# Side-chain edits in a minibinder against an SMI1/KNR4 family protein

A phenylalanine on a surface loop marks one edge of the binding site on the target, an SMI1/KNR4 family protein from Actinomycetes. The binder is a helical miniprotein of 84 residues. All structures and binding effects described here are predicted by computation, and none is measured in a laboratory.

Target sequence: MAMSETELLALLRELDDPERLEQPQHYDRAATGLAFGGLVRRLEADFGAPCESERDAQDSSEYGRIHVPADATICGTRIVVCVSKFGSLAEVCADNPGAFLGTDEAREEGALDPADLATVEQALTELGYVSVPEELLESDYEGPSALEHFAARPTWWTRFFGSM

Starting binder sequence: GKFSNVPLKDMSVDELADYIKKNLHLFETMEDFEEFIEAAGLSEDEVEELYDKVVEAFKDKYGKDDAEYFAGLLLRAFRRVKKR

That phenylalanine is target F150. The site also includes a loop running from N96 to L101, a strand carrying R65, and several helical glutamates, which the binder meets mainly through helix 4. Each mutant is built from and compared with the current lead, initially the starting binder.

## F58→R

Binder F58, in helix 3, has no steady contact with the target. F58→R is predicted to make the design bind worse. Arginine finds no steady partner either, and binder E28 and D66 lose their packing against target A152 and F150, respectively. The phenylalanine may matter indirectly, by supporting the binder's fold.

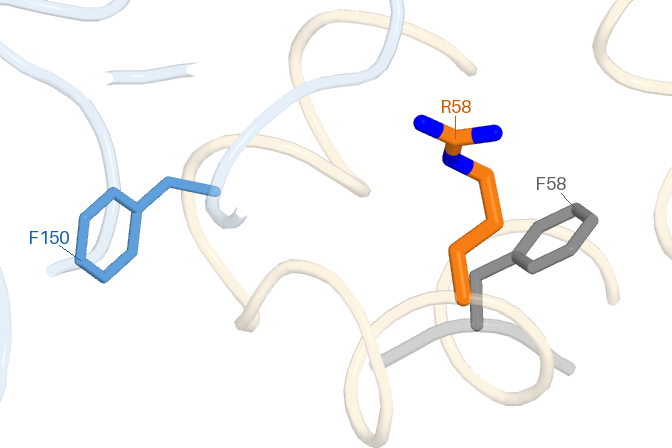
F58→R near target F150, with the old side chain in gray, the new one in orange and the target in blue. Dashes in these pictures mark polar contacts in a single prediction; the text follows the consensus of the predictions, so the two can differ.

## Y69→H + L75→D

In helix 4, binder Y69 lies against target P97, G98 and W157 and hydrogen-bonds to E134 and E138, while binder L75 touches target A99. This form performs worse than the current lead in the prediction. Histidine retains only the P97, W157 and E138 contacts, and the new aspartate sits near target D95. Reduced packing, charge repulsion or both could be responsible.

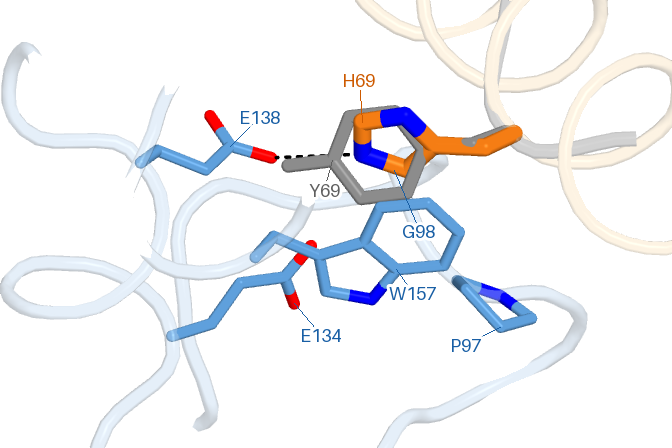
Y69→H among target P97, G98, E134, E138 and W157.

## Y62→R

Binder Y62, in helix 3, rests on target F150. The computed binding call for Y62→R is essentially no change, and the edit is not kept. Arginine also rests on F150, and its backbone hydrogen-bonds to target S163. Its long aliphatic stem plausibly stands in for the ring.

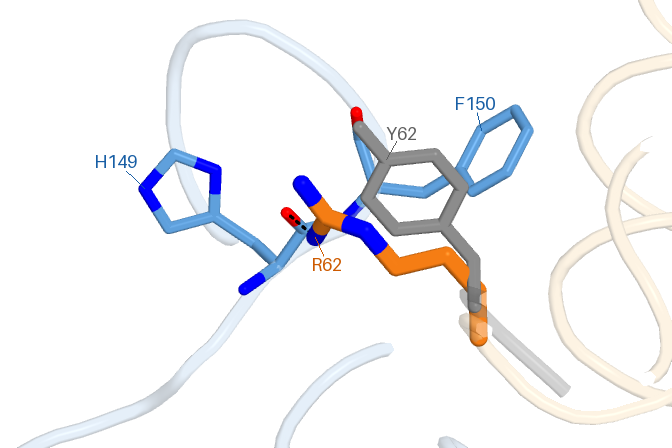
Y62→R beside target H149 and F150.

## L24→M + K83→R

Binder L24, in helix 1, touches target F150, and binder K83, in helix 4, forms a salt bridge with target E109. The pair has no appreciable effect on predicted binding and is set aside. Both new residues keep the same partners, as expected of edits that conserve hydrophobicity and positive charge, respectively.

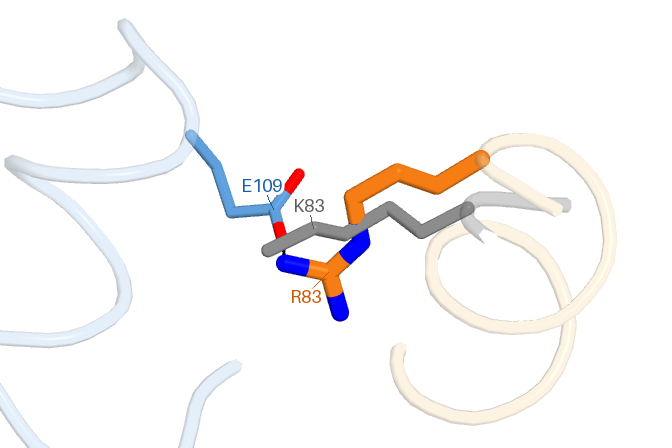
K83→R beside target E109.

## L24→Y

Here the binder leucine touching target F150 becomes a larger, aromatic residue. The binder bearing L24→Y is predicted to perform like the current lead, which stays in place. Tyrosine still meets F150, suggesting that this edge accepts several bulky side chains without preferring one.

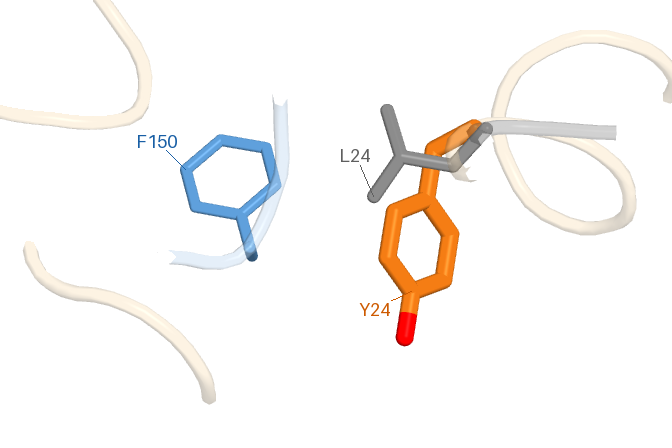
L24→Y beside target F150.

## Y51→T + R76→H

Binder Y51, in helix 3, hydrogen-bonds to target N96. Binder R76, in helix 4, lies along target A99 to L101, hydrogen-bonds to the backbone of G98 and F100, and forms salt bridges with E134 and E138. Together the edits make predicted binding far worse. The mutant cannot be placed reliably on the target, so its contacts are unknown. A short, mostly neutral histidine is unlikely to reproduce the arginine network, although the loss of tyrosine may also contribute.

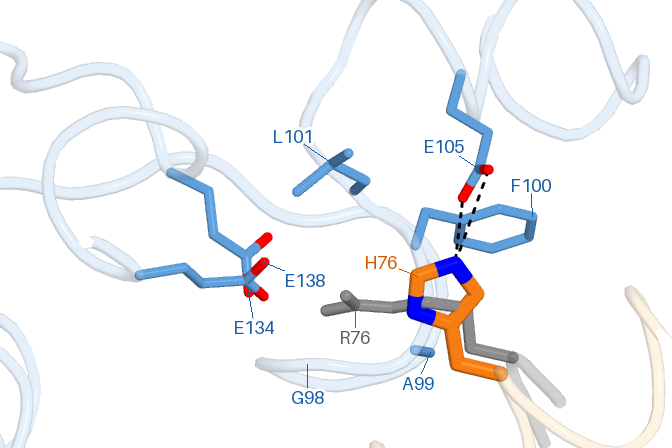
R76→H with target G98 to L101, E105, E134 and E138.

## F27→L + F70→L

Binder F27, in a loop, grazes target A152, and binder F70, in helix 4, sits against target F150. The modelled double-leucine form performs worse than the current lead. L70 still reaches F150, but L27 has no steady partner and neighbouring binder E28 loses contact with A152. The smaller side chains may fill the interface or the binder's own core less well.

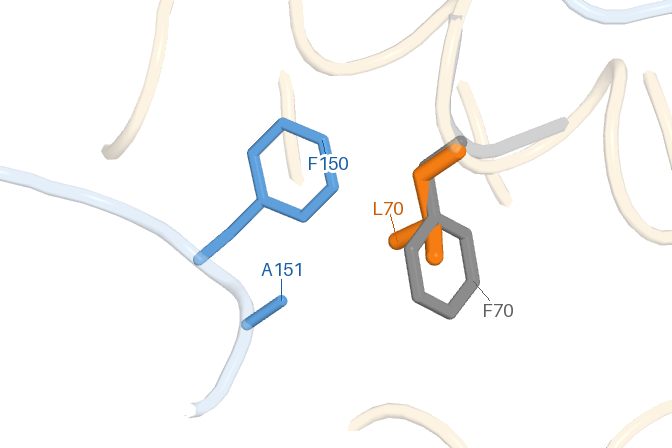
F70→L beside target F150 and A151.

## D66→N + R76→K

Binder D66, in helix 4, contacts target F150 and S163, while binder R76 links the target's G98 to L101 segment with E134 and E138. The predicted binding call is a loss, and no dependable bound arrangement emerges. Lysine keeps the charge but lacks arginine's broad, flat array of hydrogen-bond donors. That is a plausible cause, though this mutant does not separate the edits.

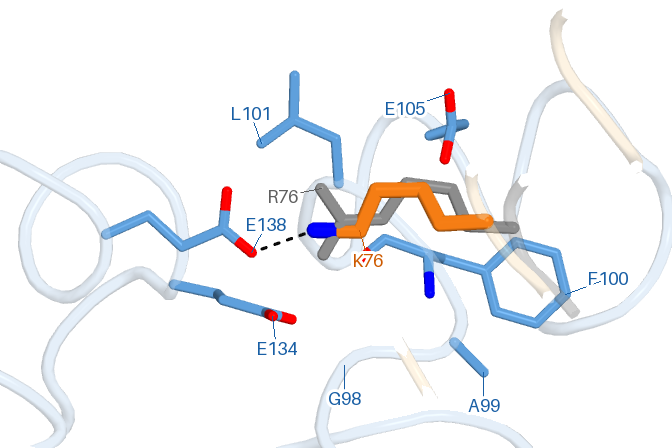
R76→K with target G98 to L101, E105, E134 and E138.

## K64→Y + D65→F

Near the start of helix 4, binder K64 forms a salt bridge with target E54. Binder D65 hydrogen-bonds to target S60 and pairs with target R65, but lies close to the negative charge of target E62. The edits are strongly favorable for predicted binding, and this mutant becomes the current lead.

Binder F65 spreads across target A57, E62, G64 and R65, whereas binder Y64 only brushes E54. Replacing a repelled charge with a broad packing surface is a likely explanation, but neither edit is tested alone.

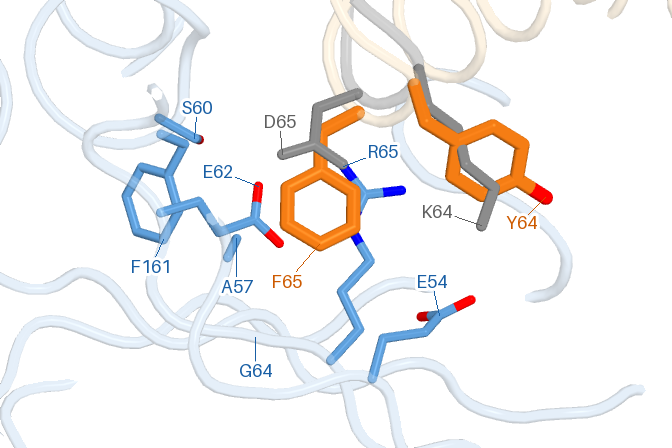
K64→Y + D65→F with target E54, A57, S60, E62, G64, R65 and F161.

## D66→N

In the current lead, binder D66 touches target W157, G162 and S163 and hydrogen-bonds to S163. The binder bearing D66→N outperforms that lead in the prediction, and the edit is carried forward. Asparagine settles against target G162 and hydrogen-bonds to its backbone. An amide can donate a hydrogen bond where a carboxylate cannot, which may suit this spot. The result also points toward R76→K as the source of the earlier paired loss, although the background differs.

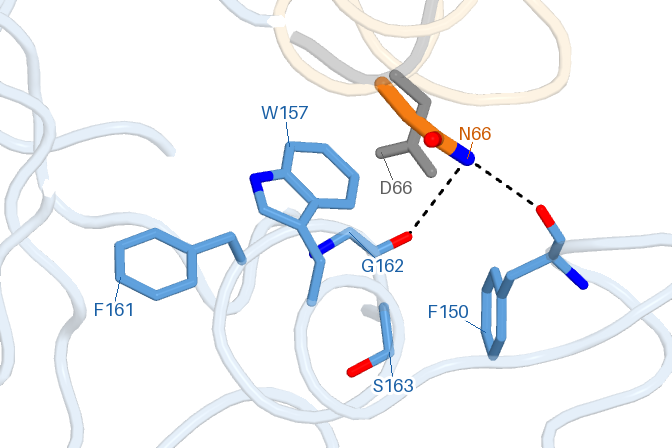
D66→N among target F150, W157, F161, G162 and S163.

## G72→T

Binder G72, in helix 4, makes only glancing contact with target P97, G98 and A99. With G72→T the design is expected to bind much as before, so glycine stays. Threonine fits against G98 and A99, but binder Y51 loses its hold on target N96. The gained and lost contacts may offset each other.

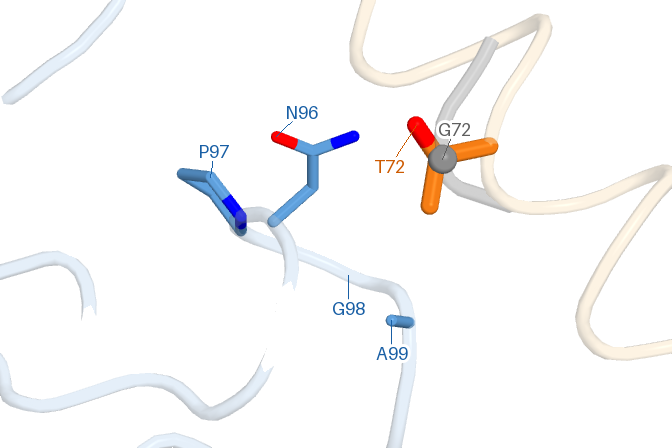
G72→T facing target N96, P97, G98 and A99.

## F65→H + Y69→F

Binder F65 covers the patch around target E62 and R65. Binder Y69 lies on target P97, G98 and W157 and hydrogen-bonds to E134 and E138. This form is computed to perform on a par with the current lead and is not adopted.

H65 stays against target E62 and R65 and adds a hydrogen bond to S60, while F69 keeps the ring packing without the hydroxyl's bonds. Flat rings may be the main need at both positions, unless the edits mask opposing effects.

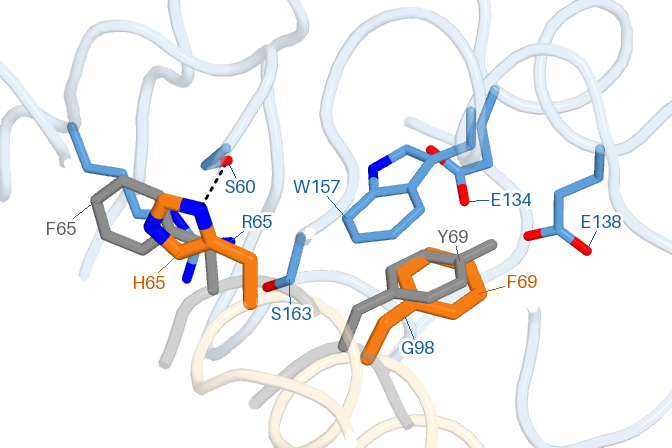
F65→H + Y69→F with target S60, R65, G98, E134, E138, W157 and S163.

## Y69→M + G72→W

Binder Y69 and G72 lie about a helical turn apart, both facing the target loop at P97 and G98. The computed binding call for this pair is a large loss. The prediction yields no trustworthy placement of the binder. Tryptophan may be too large for the space over the loop, and methionine gives up the ring beside target W157, but their shares are unresolved.

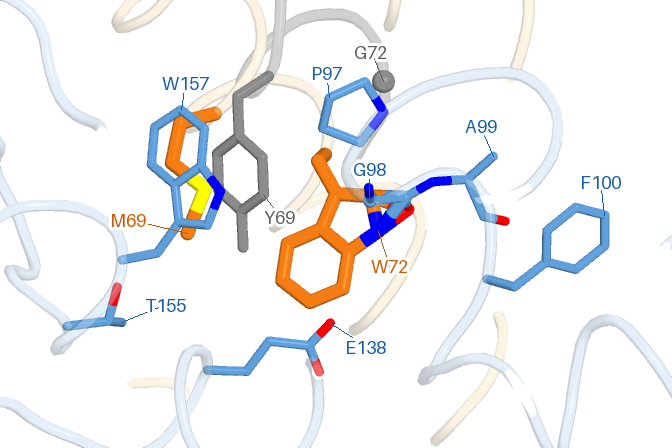
Y69→M + G72→W with target P97 to F100, E138, T155 and W157.

## F65→L + N66→H

Binder F65 contacts target E54, A57, E62, G64 and R65, and binder N66 hydrogen-bonds to the backbone of target G162. The pair is strongly unfavorable for predicted binding. Leucine reaches only E62 and R65 on the target, and histidine exchanges G162 for F150, W157 and S163. Narrower coverage and the lost G162 bond may both count, though the contacts alone do not explain so large a drop.

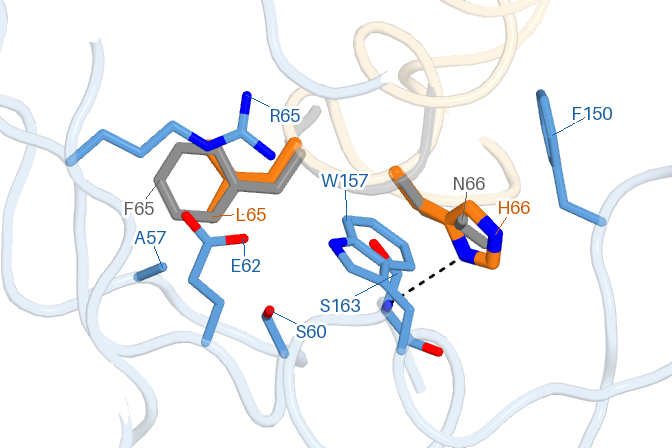
F65→L + N66→H with target A57, S60, E62, R65, F150, W157 and S163.

## Y64→K + R80→Y

At opposite ends of helix 4, binder Y64 skims target E54 and binder R80 forms a salt bridge with target E105. The binder bearing both edits is predicted to outperform the current lead and replaces it.

The restored K64 regains its salt bridge with E54, and its backbone hydrogen-bonds to target Q58. Y80 leans on E105 and hydrogen-bonds to it, while binder R79 gains a salt bridge with target E109. Either end could supply the gain, and tyrosine at position 64 appears dispensable.

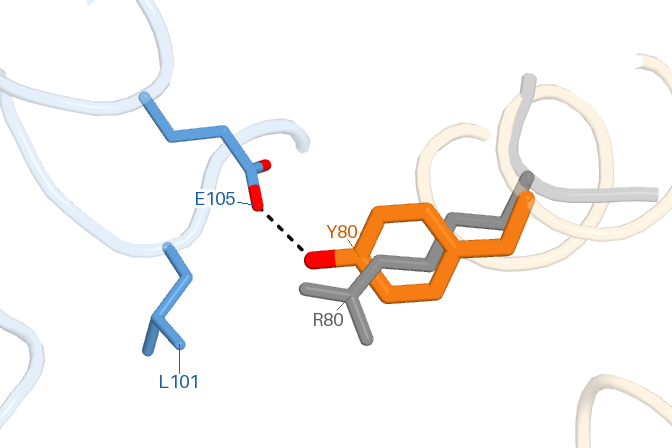
R80→Y beside target L101 and E105.

## F27→Y

Binder F27 lies in a loop at the rim, just within reach of target A151 and A152. F27→Y leaves predicted binding about the same and is not kept. Tyrosine only grazes A152, so its added hydroxyl seems to find no useful partner.

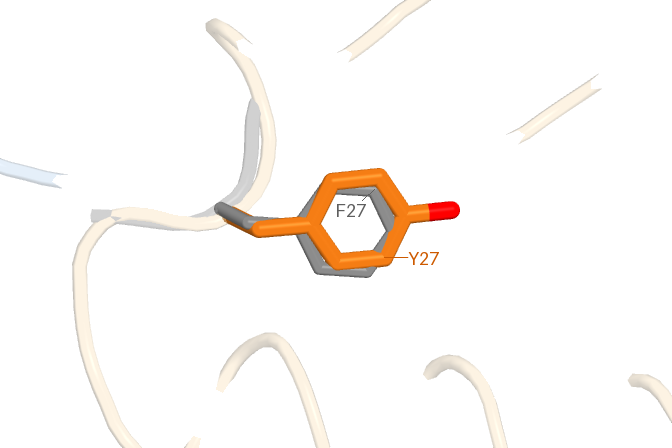
F27→Y, with no target residue close enough to be drawn.

## E28→T

Binder E28, in the same loop, rests against target A152. The threonine form performs on a par with the current lead in the prediction, so glutamate stays. T28 makes only faint contact with target R153, suggesting that the A152 contact contributes little.

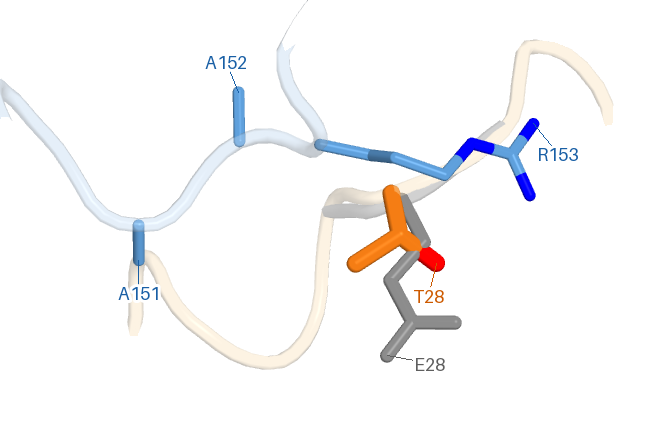
E28→T near target A151, A152 and R153.

## The final design: D65→F + D66→N + R80→Y

The best design of the series differs from the start by these three edits. It is predicted to bind far better than the starting binder, and its interface is modelled with confidence.

Final binder sequence: GKFSNVPLKDMSVDELADYIKKNLHLFETMEDFEEFIEAAGLSEDEVEELYDKVVEAFKDKYGKFNAEYFAGLLLRAFRYVKKR

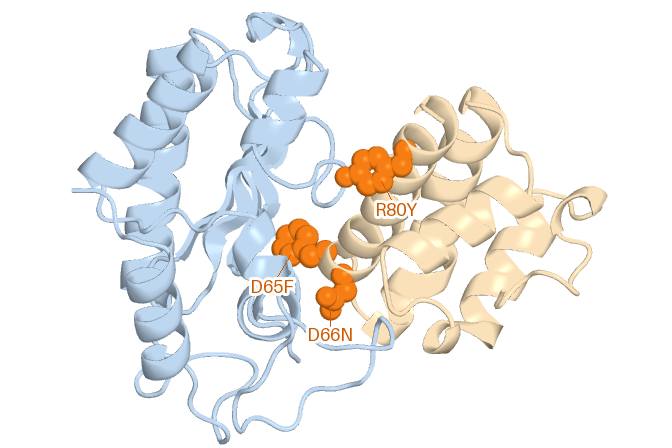
The final complex, with the target in pale blue, the binder in pale orange and the side chains that differ from the start as orange spheres.

## What the target favors

The predictions favor an interface carried by binder helix 4. At its start, they favor a flat ring at position 65, over target E62 and R65, and asparagine at 66, against the backbone of target G162. In the middle, the best-ranked designs have tyrosine or phenylalanine at 69, a small residue at 72, and arginine at 76 to join the target's loop backbone with E134 and E138. Toward the end, the best design presents tyrosine at 80 to target E105 and positive side chains at 79 and 83 to target E109.

Around target F150, binder positions 24 and 62 tolerate other long or bulky side chains. The predictions disfavor arginine in place of binder F58, even though that residue starts without a steady target contact. The remaining cautions rest on paired edits and are less certain individually: replacing R76, combining methionine at 69 with tryptophan at 72, combining leucine at 65 with histidine at 66, shrinking both F27 and F70, and pairing histidine at 69 with an acid at 75, next to target D95.